# Side-chain swaps in a nanobody against glutaconyl-CoA decarboxylase subunit gamma

A protein surface that mixes exposed nonpolar side chains with charged ones poses a double problem. A binder has to cover the oily groups, yet any charge it buries along the way loses water and needs a polar partner in return. The site considered here, on the gamma subunit of glutaconyl-CoA decarboxylase from Clostridia, is such a surface: its strands and loops carry phenylalanine, methionine and proline among lysines and acidic residues.

Target sequence: MSVAVNAPMAGKLVSIDVKVGDKVKKNDPLATLEAMKMFIKVFSPADGTVAAISAEADTNVDPTKVIMTLE

The binder was a nanobody (VHH) of 124 residues, with three binding loops, CDR1 to CDR3.

Starting sequence: QVQLQESGGGLVQPGGSLRLSCAASGFPLKLYDMSWVRQAPEKGLEWVSTIDNKGDRIYYKDSVKGRFTVSRDNAKNTLYLQMNSLKPEDAAQYYCARVLYFFYSDEIVGIDLRGQGTQVTVSS

A model of the two together, with the target as the first chain:
């Protein structure tokens, strides 16, 4: 089952902190977002393995953007 | 369970140096941004420094810039604070903290985990 990880709000994606193949647990930080003059983490919604990364660091994102998928 | 344990505090004379360590257990430090915060008697918690998960973005409170250096060794799950040229106003209980968010413009940090702290006393 594939799980999408979306940005939680509009902002700049400053880093992707995992790579394809990494095993992650629910609530692990996966990426860093800069919004409203703060850095916040994008947290994993579930346990899984990073299947694909579909966003690039240093780009703007919003809640409609899938950053990565987990399996 | 997840824990942070600070060490390395002590008594120093003004102008002296200390190196604080923070051992993380129960979670991979390399995924988290980390901060040092401190609390002097009868004062609130004061932000000192933040370092991102990779060690690429580093921020300091103005009063400690040039004197304090934060670093991390992710392979050892350890955070450090090198404190040089210590002043009486640096005396406090120092905590390492796991960061949820950091308002870099206002220097406000939201944390979800900290240790018991280590005491730094600057005599004179």
């Amino acid at each position: 089952m594939s799980v999408a990880v979306n940005a939680p709000m509009a902002g700049k994606l400053v880093s992707i902190d995992v790579k394809v193949g990494d095993k992650v647990k629910k609530n692990d930080p996966l990426a860093t977002l800069e919004a409203m003059k703060m850095f916040i983490k994008v947290f994993s919604p579930a346990d899984g393995t990073v299947a694909a990364i579909s966003a690039e660091a240093d780009t703007n994102v919003d809640p409609t953007k899938v950053i990565m998928t987990l399996e | 369970q997840v824990q942070l344990q600070e060490s390395g505090g002590g008594l120093v004379q003004p102008g002296g140096s200390l190196r604080l360590s923070c051992a993380a257990s129960g979670f991979p430090l390399k995924l988290y941004d980390m901060s040092w915060v401190r609390q002097a008697p009868e004062k609130g918690l004061e932000w000192v420094s933040t370092i991102d998960n990779k060690g690429d973005r580093i921020y300091y409170k103005d009063s400690v810039k040039g004197r304090f250096t934060v670093s991390r060794d992710n392979a050892k799950n350890t955070l450090y604070l090198q404190m040089n040229s210590l002043k009486p106003e640096d005396a406090a209980q120092y905590y390492c903290a796991r960061v949820l968010y950091f308002f870099y413009s206002d220097e406000i940090v939201g944390i979800d985990l900290r240790g018991q702290g280590t005491q730094v006393t600057v005599s004179s």

All structures and binding effects described here were computed, and none was measured. Each round applied swaps to the working design, meaning the best design up to that point. Numbering is sequential along each chain and follows no antibody scheme. Residues belong to the binder unless labelled as the target's.

## Round 1: p.Asn53Asp/p.Leu100Thr

When p.Asn53Asp/p.Leu100Thr was made in the starting design, predicted binding went down. The swaps put a negative charge in CDR2 and a smaller, more polar side chain in CDR3. Neither the start nor the variant could be placed reliably on the target, so contacts could not explain the difference. The start remained the working design.

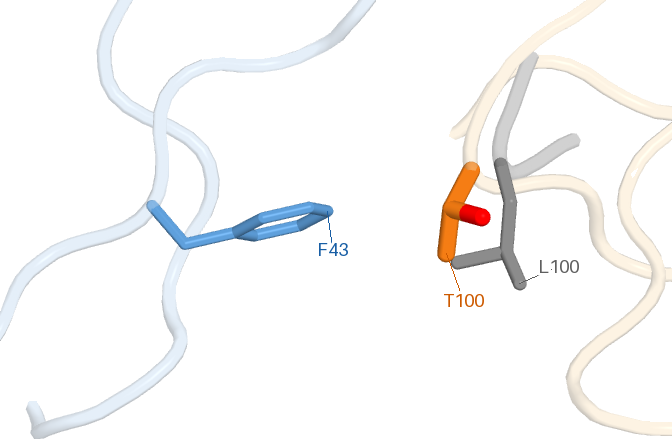
The p.Leu100Thr swap near target Phe43, with the old side chain in gray, the new one in orange and the target in blue. These views use one predicted model apiece and draw its polar contacts as dashes; the text follows the consensus of the predictions, so the two can differ.

## Round 2: p.Phe103Asp/p.Ser105Asp

As a variant of the working design, p.Phe103Asp/p.Ser105Asp was predicted to be a stronger binder. A well-defined complex now appeared, in which Asp103 of CDR3 rested against target Met38, while Asp105 lay along target Lys37 and formed a salt bridge with it. Pairing an acid with that lysine may have helped locate the loop, although removing the bulky Phe103 could also have mattered. Both swaps were carried forward.

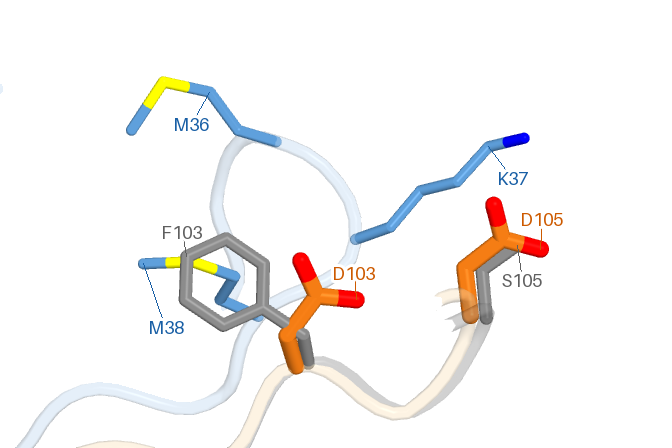
The p.Phe103Asp/p.Ser105Asp swaps with target Met36, Lys37 and Met38.

## Round 3: p.Phe102Trp/p.Asp103Phe

The binder bearing p.Phe102Trp/p.Asp103Phe was modelled as engaging the target less tightly than the working design. Trp102 preserved a backbone-to-backbone hydrogen bond with target Phe39 and added packing against it, and Phe103 still met target Met38. Elsewhere, however, Asp33 lost its packing against target Lys41, and Tyr59 parted from target Phe39. The two larger side chains may have shifted the binder at the expense of its other loops. Neither was kept.

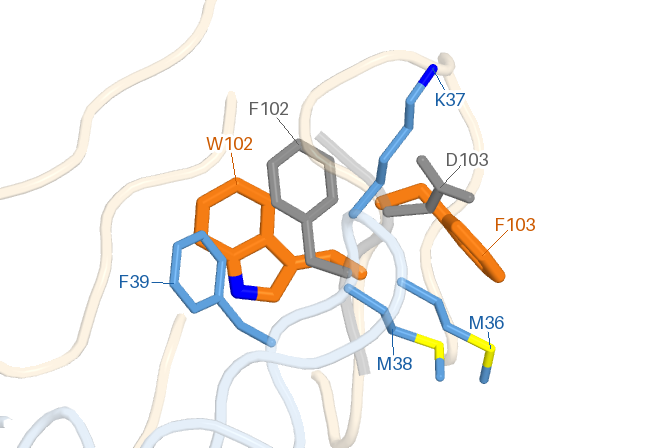
The p.Phe102Trp/p.Asp103Phe swaps with target Met36 through Phe39.

## Round 4: p.Tyr32Arg/p.Tyr101Met

The predicted grip of the p.Tyr32Arg/p.Tyr101Met variant loosened sharply. In the working design, Tyr32 of CDR1 lay against target Pro29, and Tyr101 of CDR3 against target Met38. Aromatic rings offer broad faces to proline and methionine, and losing two at once plausibly explained why the variant had no dependable placement. It was set aside.

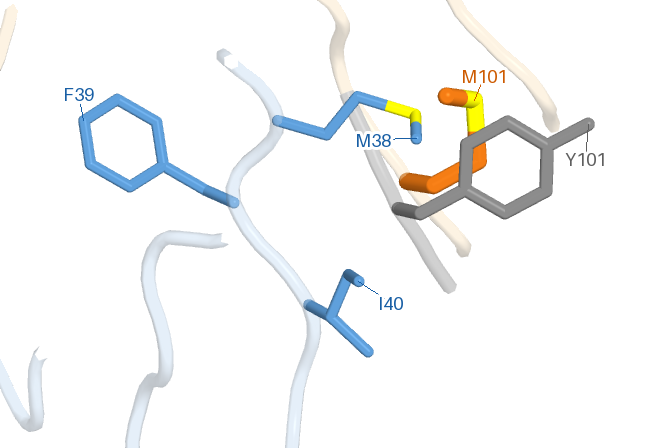
The p.Tyr101Met swap with target Met38, Phe39 and Ile40.

## Round 5: p.Lys54Asn/p.Phe102Gly

For p.Lys54Asn/p.Phe102Gly, binding was expected to fall steeply. Lys54 of CDR2 had only grazed target Asp17, whereas Phe102 had made the backbone hydrogen bond to target Phe39. Glycine can form that bond too, but its flexibility may have made the loop harder to hold in shape. The variant's position was too uncertain to check this, and the working design stood.

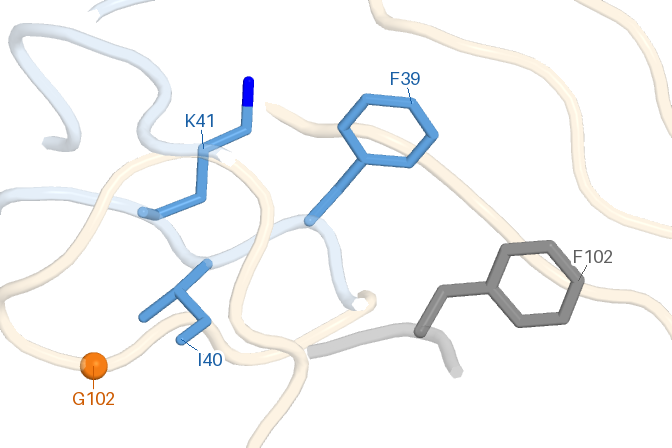
The p.Phe102Gly swap, laid onto the earlier design's pose, with target Phe39, Ile40 and Lys41.

## Round 6: p.Arg57Met/p.Phe102Ile

With p.Arg57Met/p.Phe102Ile in the binder, computed binding dropped a long way. Both original residues had met target Phe39, Arg57 of CDR2 by packing and Phe102 through its backbone. Methionine lacks arginine's flat, charged end, and isoleucine branches close to the main chain, so either could have disturbed that fit. No reliable complex emerged to distinguish them, and both were discarded.

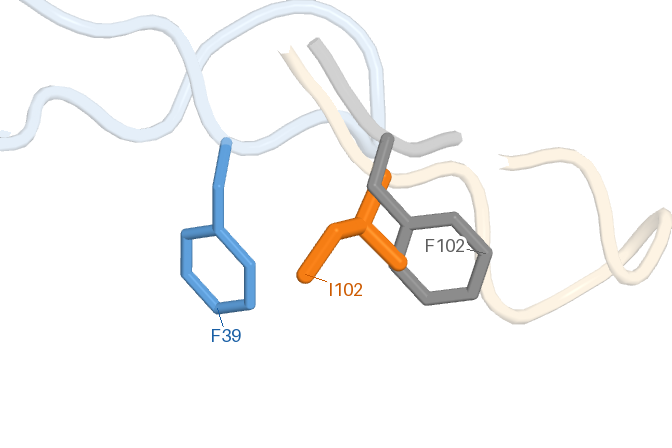
The p.Phe102Ile swap with target Phe39.

## Round 7: p.Leu31Met/p.Arg57Leu

Relative to the working design, p.Leu31Met/p.Arg57Leu was a far weaker predicted binder. Leu31 of CDR1 had nestled against target Asp28 and Pro29, and Arg57 against target Phe39, but the variant could not be positioned with confidence. Both replacements were nonpolar, which suggested that oiliness alone was insufficient at one or both positions. Neither was retained.

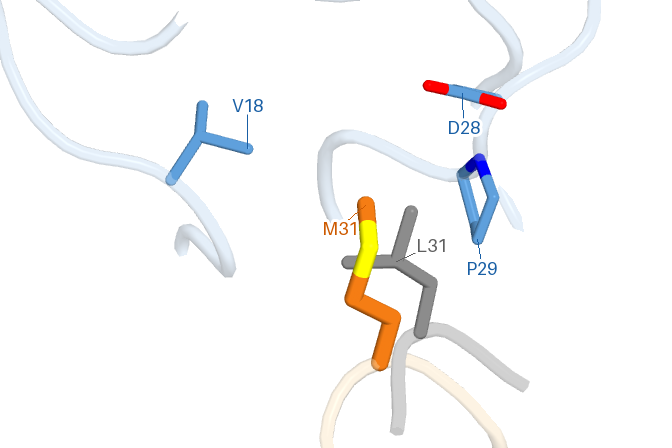
The p.Leu31Met swap with target Val18, Asp28 and Pro29.

## Round 8: p.Tyr32Trp/p.Lys54Arg

The binder carrying p.Tyr32Trp/p.Lys54Arg was predicted to engage the target much more tightly than the working design. Where Tyr32 had reached only target Pro29, the larger ring system of Trp32 spanned target Pro29 and Phe43. Arg54 brushed target Ile16 as well as Asp17, but only lightly. The wider nonpolar contact of tryptophan was therefore the likelier source of the gain, though the swaps were not tested separately. Both entered the working design.

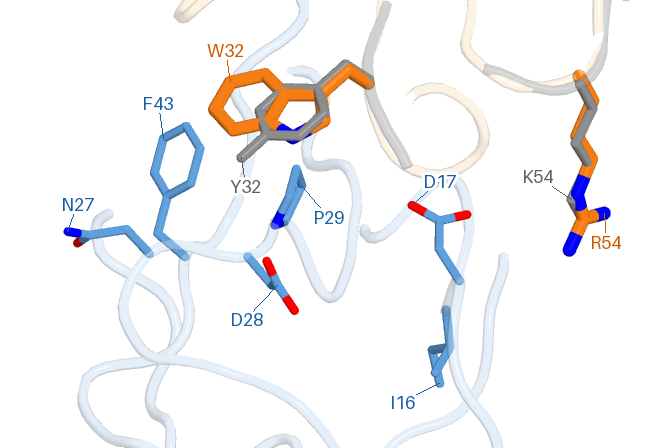
The p.Tyr32Trp/p.Lys54Arg swaps with target Ile16, Asp17, Pro29 and Phe43.

## Round 9: p.Leu100Ile/p.Tyr101Trp

The modelled grip of the p.Leu100Ile/p.Tyr101Trp variant neither tightened nor loosened appreciably. Ile100 kept leucine's contact with target Phe43 and added a backbone hydrogen bond to target Lys41. Trp101 still covered target Met38 and extended to target Ile40. The contacts did not explain why these additions brought no net benefit. The working design kept Leu100 and Tyr101.

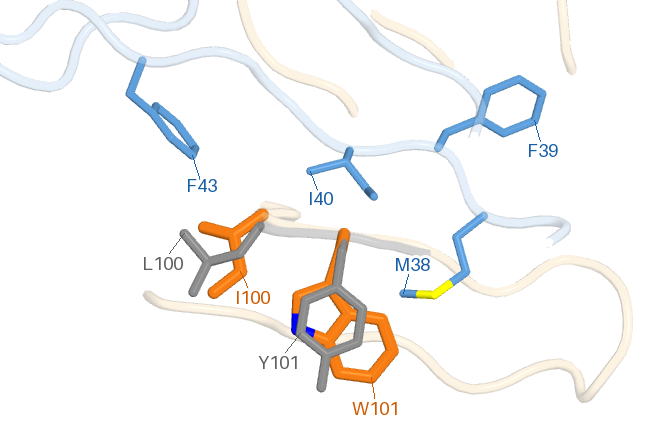
The p.Leu100Ile/p.Tyr101Trp swaps with target Met38, Phe39, Ile40 and Phe43.

## Round 10: p.Leu31Lys/p.Trp32Tyr

For p.Leu31Lys/p.Trp32Tyr, the prediction was a large fall in binding. Lys31 stayed against target Pro29 and replaced leucine's packing on target Asp28 with a salt bridge. Tyr32 also held target Pro29 but fell short of target Phe43. A surface salt bridge competes with water, and this one apparently could not repay the lost packing. The pair was dropped.

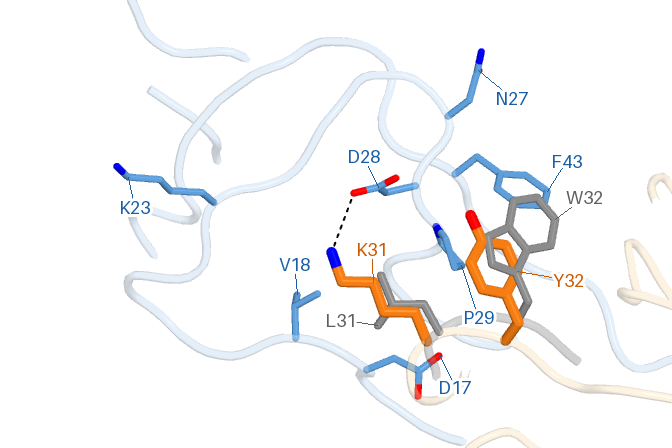
The p.Leu31Lys/p.Trp32Tyr swaps with target Asp28, Pro29, Phe43 and nearby residues.

## Round 11: p.Arg57Ser/p.Phe102Trp

Making p.Arg57Ser/p.Phe102Trp sent predicted binding far down. The short Ser57 no longer reached target Phe39, while Trp102 packed against that residue and kept the backbone bond. Tyr59 lost target Phe39, and Tyr104 lost its packing against target Glu34 and Met38, although Arg54 gained a salt bridge to target Asp17. Tyr59 had also lost contact in round 3, hinting that Trp102 competed with it for the same ring. The working design was unchanged.

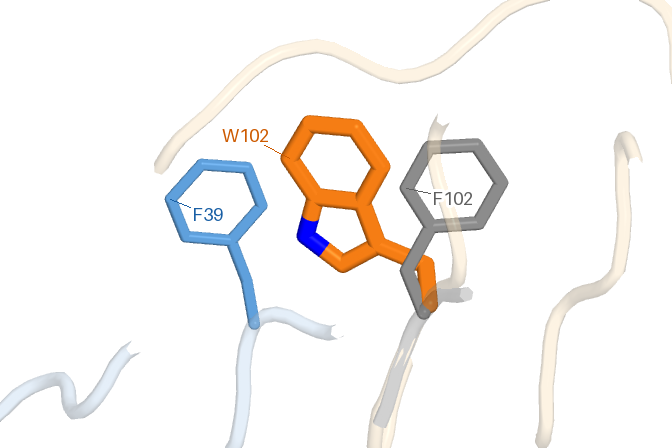
The p.Phe102Trp swap with target Phe39.

## Round 12: p.Arg54Asn/p.Asp103Asn

As a variant of the working design, p.Arg54Asn/p.Asp103Asn was computed to bind about equally well. Asn54 gave up the light contacts with target Ile16 and Asp17. Asn103 sat against target Met38 as aspartate had, though Tyr104 slipped off that methionine. Unless opposing effects cancelled, neither charge was essential, which also supported Trp32 as the main contributor in round 8. The swaps were not adopted.

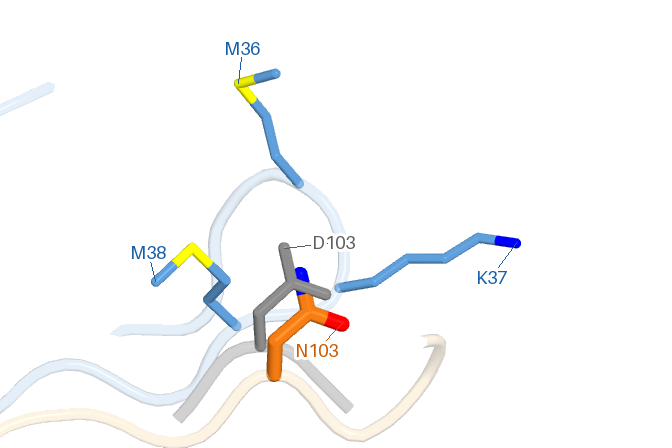
The p.Asp103Asn swap with target Met36, Lys37 and Met38.

## Round 13: p.Trp32Met/p.Asn53Tyr

The binder with p.Trp32Met/p.Asn53Tyr was expected to hold the target far less tightly than the working design. Flexible methionine replaced the rigid ring system that had bridged target Pro29 and Phe43. In CDR2, a bulky tyrosine replaced an asparagine lying just within reach of target Asp17 and Lys41. Lost packing, crowding or both could have been responsible, but the variant gave no trustworthy complex. It was not kept.

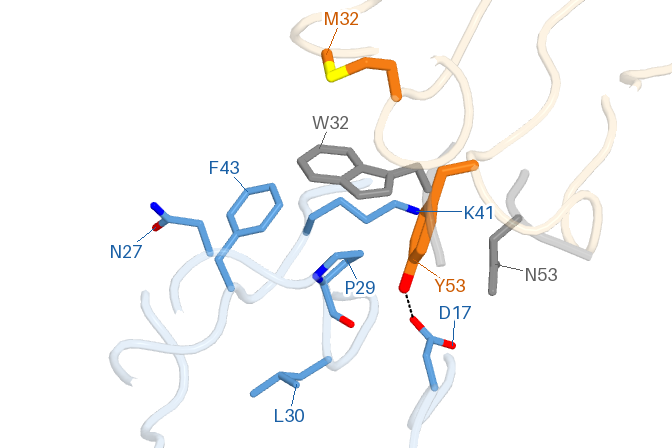
The p.Trp32Met/p.Asn53Tyr swaps with target Asp17, Pro29, Lys41 and Phe43.

## Round 14: p.Trp32Tyr/p.Tyr101Phe

The computed grip of the p.Trp32Tyr/p.Tyr101Phe variant slackened greatly. Phe101, lacking only tyrosine's hydroxyl, still lay against target Met38. Tyr32 again touched target Pro29 and missed target Phe43. Together with rounds 8 and 10, this pointed to the reach of the ring at position 32, without excluding a role for the hydroxyl at 101. Trp32 and Tyr101 stayed.

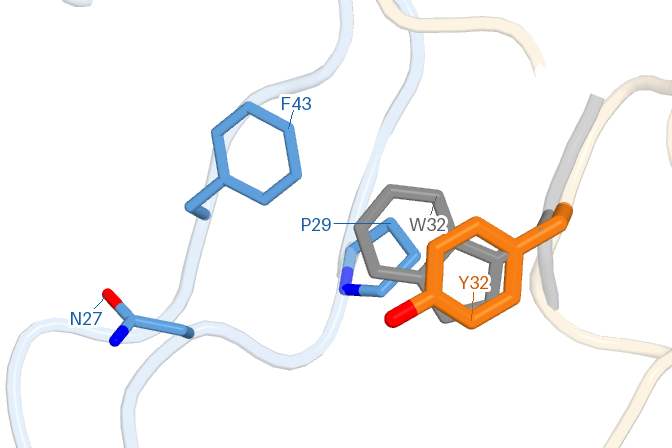
The p.Trp32Tyr swap with target Asn27, Pro29 and Phe43.

## Round 15: p.Tyr59Val/p.Phe102Met

For p.Tyr59Val/p.Phe102Met, binding was predicted to fall heavily. Met102 maintained the backbone bond with target Phe39, but Val59 of CDR2 made no lasting contact where tyrosine had leaned on that ring. The hydrogen bond alone thus seemed insufficient, and the side chains around it probably mattered too. Neither swap was carried forward.

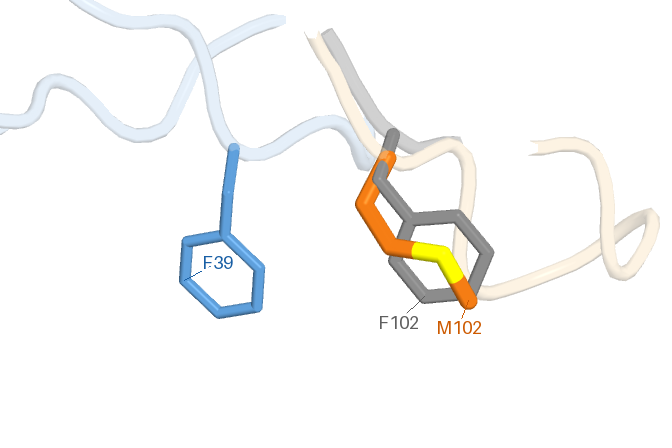
The p.Phe102Met swap with target Phe39.

## Round 16: p.Leu29Phe/p.Lys30Arg

When p.Leu29Phe/p.Lys30Arg was made in CDR1, predicted binding went up. Lys30 had had no stable partner, whereas Arg30 formed a salt bridge with target Asp22, perhaps helped by its longer reach and forked end. Position 29 made no consistent target contact before or after, so any effect of phenylalanine was presumably indirect.

Neighbouring contacts also changed. Pro28 settled against target Asp28, Leu31 exchanged target Asp28 for target Val18, and Asn53 gained a hydrogen bond to target Lys41. The benefit may therefore have included a reseating of the loop. Both swaps joined the working design.

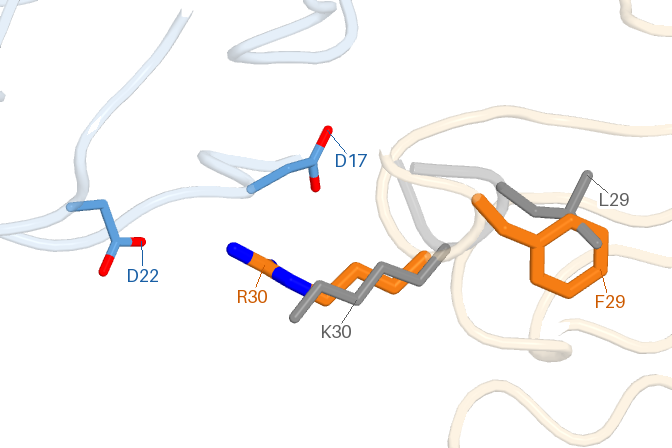
The p.Leu29Phe/p.Lys30Arg swaps with target Asp17 and Asp22.

## Round 17: p.Trp32Asp/p.Asp103Met

Compared with the working design, p.Trp32Asp/p.Asp103Met was modelled as a much weaker binder. Asp32 scarcely reached target Pro29 and lost target Phe43 altogether. Met103 kept the contact with target Met38, but Asp105 no longer packed against target Lys37. A small, charged side chain is poor cover for a nonpolar patch, making position 32 the likelier cause, though CDR3 may have contributed. The variant was set aside.

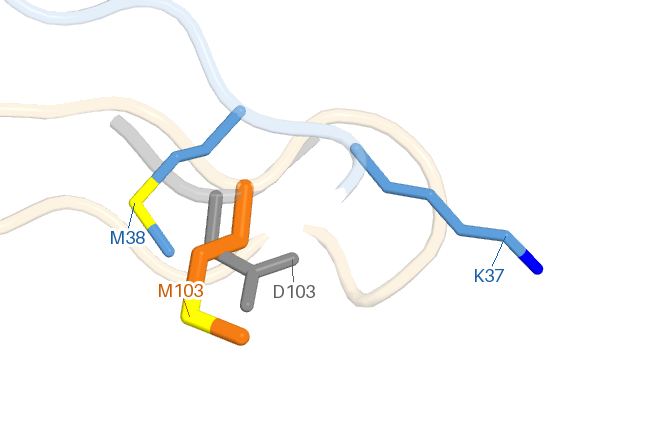
The p.Asp103Met swap with target Lys37 and Met38.

## Round 18: p.Leu31His/p.Tyr101Leu

The binder bearing p.Leu31His/p.Tyr101Leu was predicted to engage the target far less tightly than the working design. His31 traded leucine's packing against target Asp17, Val18 and Pro29 for hydrogen bonds to target Lys41 and the backbone of target Asp17. Leu101 only skimmed target Met38 and Phe39, where tyrosine had rested on the methionine.

In addition, Arg30 lost its salt bridge to target Asp22 and approached the like charge of target Lys19, while Asn53 lost its bond to target Lys41. The new polar contacts apparently could not offset these changes, and neither swap was kept.

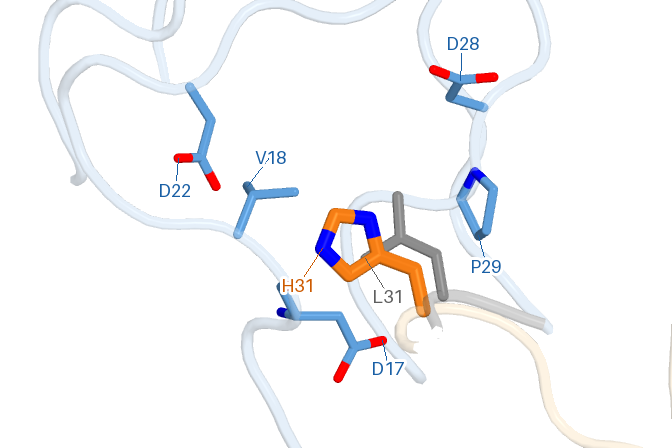
The p.Leu31His swap with target Asp17, Val18, Asp22, Asp28 and Pro29.

## The resulting design

The best design overall came from round 16. It carried p.Leu29Phe/p.Lys30Arg/p.Tyr32Trp/p.Lys54Arg/p.Phe103Asp/p.Ser105Asp, had a confidently modelled interface, and was predicted to bind far better than the start.

Final sequence: QVQLQESGGGLVQPGGSLRLSCAASGFPFRLWDMSWVRQAPEKGLEWVSTIDNRGDRIYYKDSVKGRFTVSRDNAKNTLYLQMNSLKPEDAAQYYCARVLYFDYDDEIVGIDLRGQGTQVTVSS

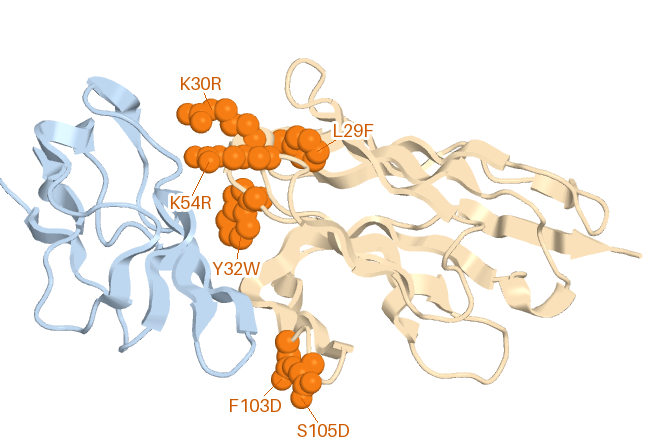
The whole final complex, with the target in pale blue, the binder in pale orange and side chains that differ from the start as orange spheres.

## What this target wants from a binder

Because swaps came in pairs, preferences at single positions remained inferences. In CDR1, the predictions favored tryptophan at 32 to span target Pro29 and Phe43, leucine at 31 to pack against target Asp17, Val18 and Pro29, and arginine at 30 to pair with target Asp22. Asp33, which was never varied, formed a salt bridge with target Lys41.

In CDR2, they favored Arg57 and Tyr59 against target Phe39, with a small, neutral hydrogen-bonding residue at 53 for target Lys41. Arg54 bonded to target Asp17 and the backbone of target Ile16 in the final model, though asparagine had earlier been tolerated there.

In CDR3, they favored leucine or isoleucine at 100, tyrosine or tryptophan at 101 against target Met38, and phenylalanine at 102, its backbone paired with target Phe39. A small polar residue suited 103, and aspartate suited 105 beside target Lys37. The unvaried Tyr104 packed across target Glu34 and Lys37 through Phe39, hydrogen-bonding to the glutamate and to the lysine's backbone.

The predictions disfavored variants that shrank residue 32, put polar groups at 31 or bulky nonpolar ones at 103, removed the ring at 101, or replaced Arg57, Tyr59 or Phe102. They favored new polar contacts that left the aromatic and nonpolar packing largely intact.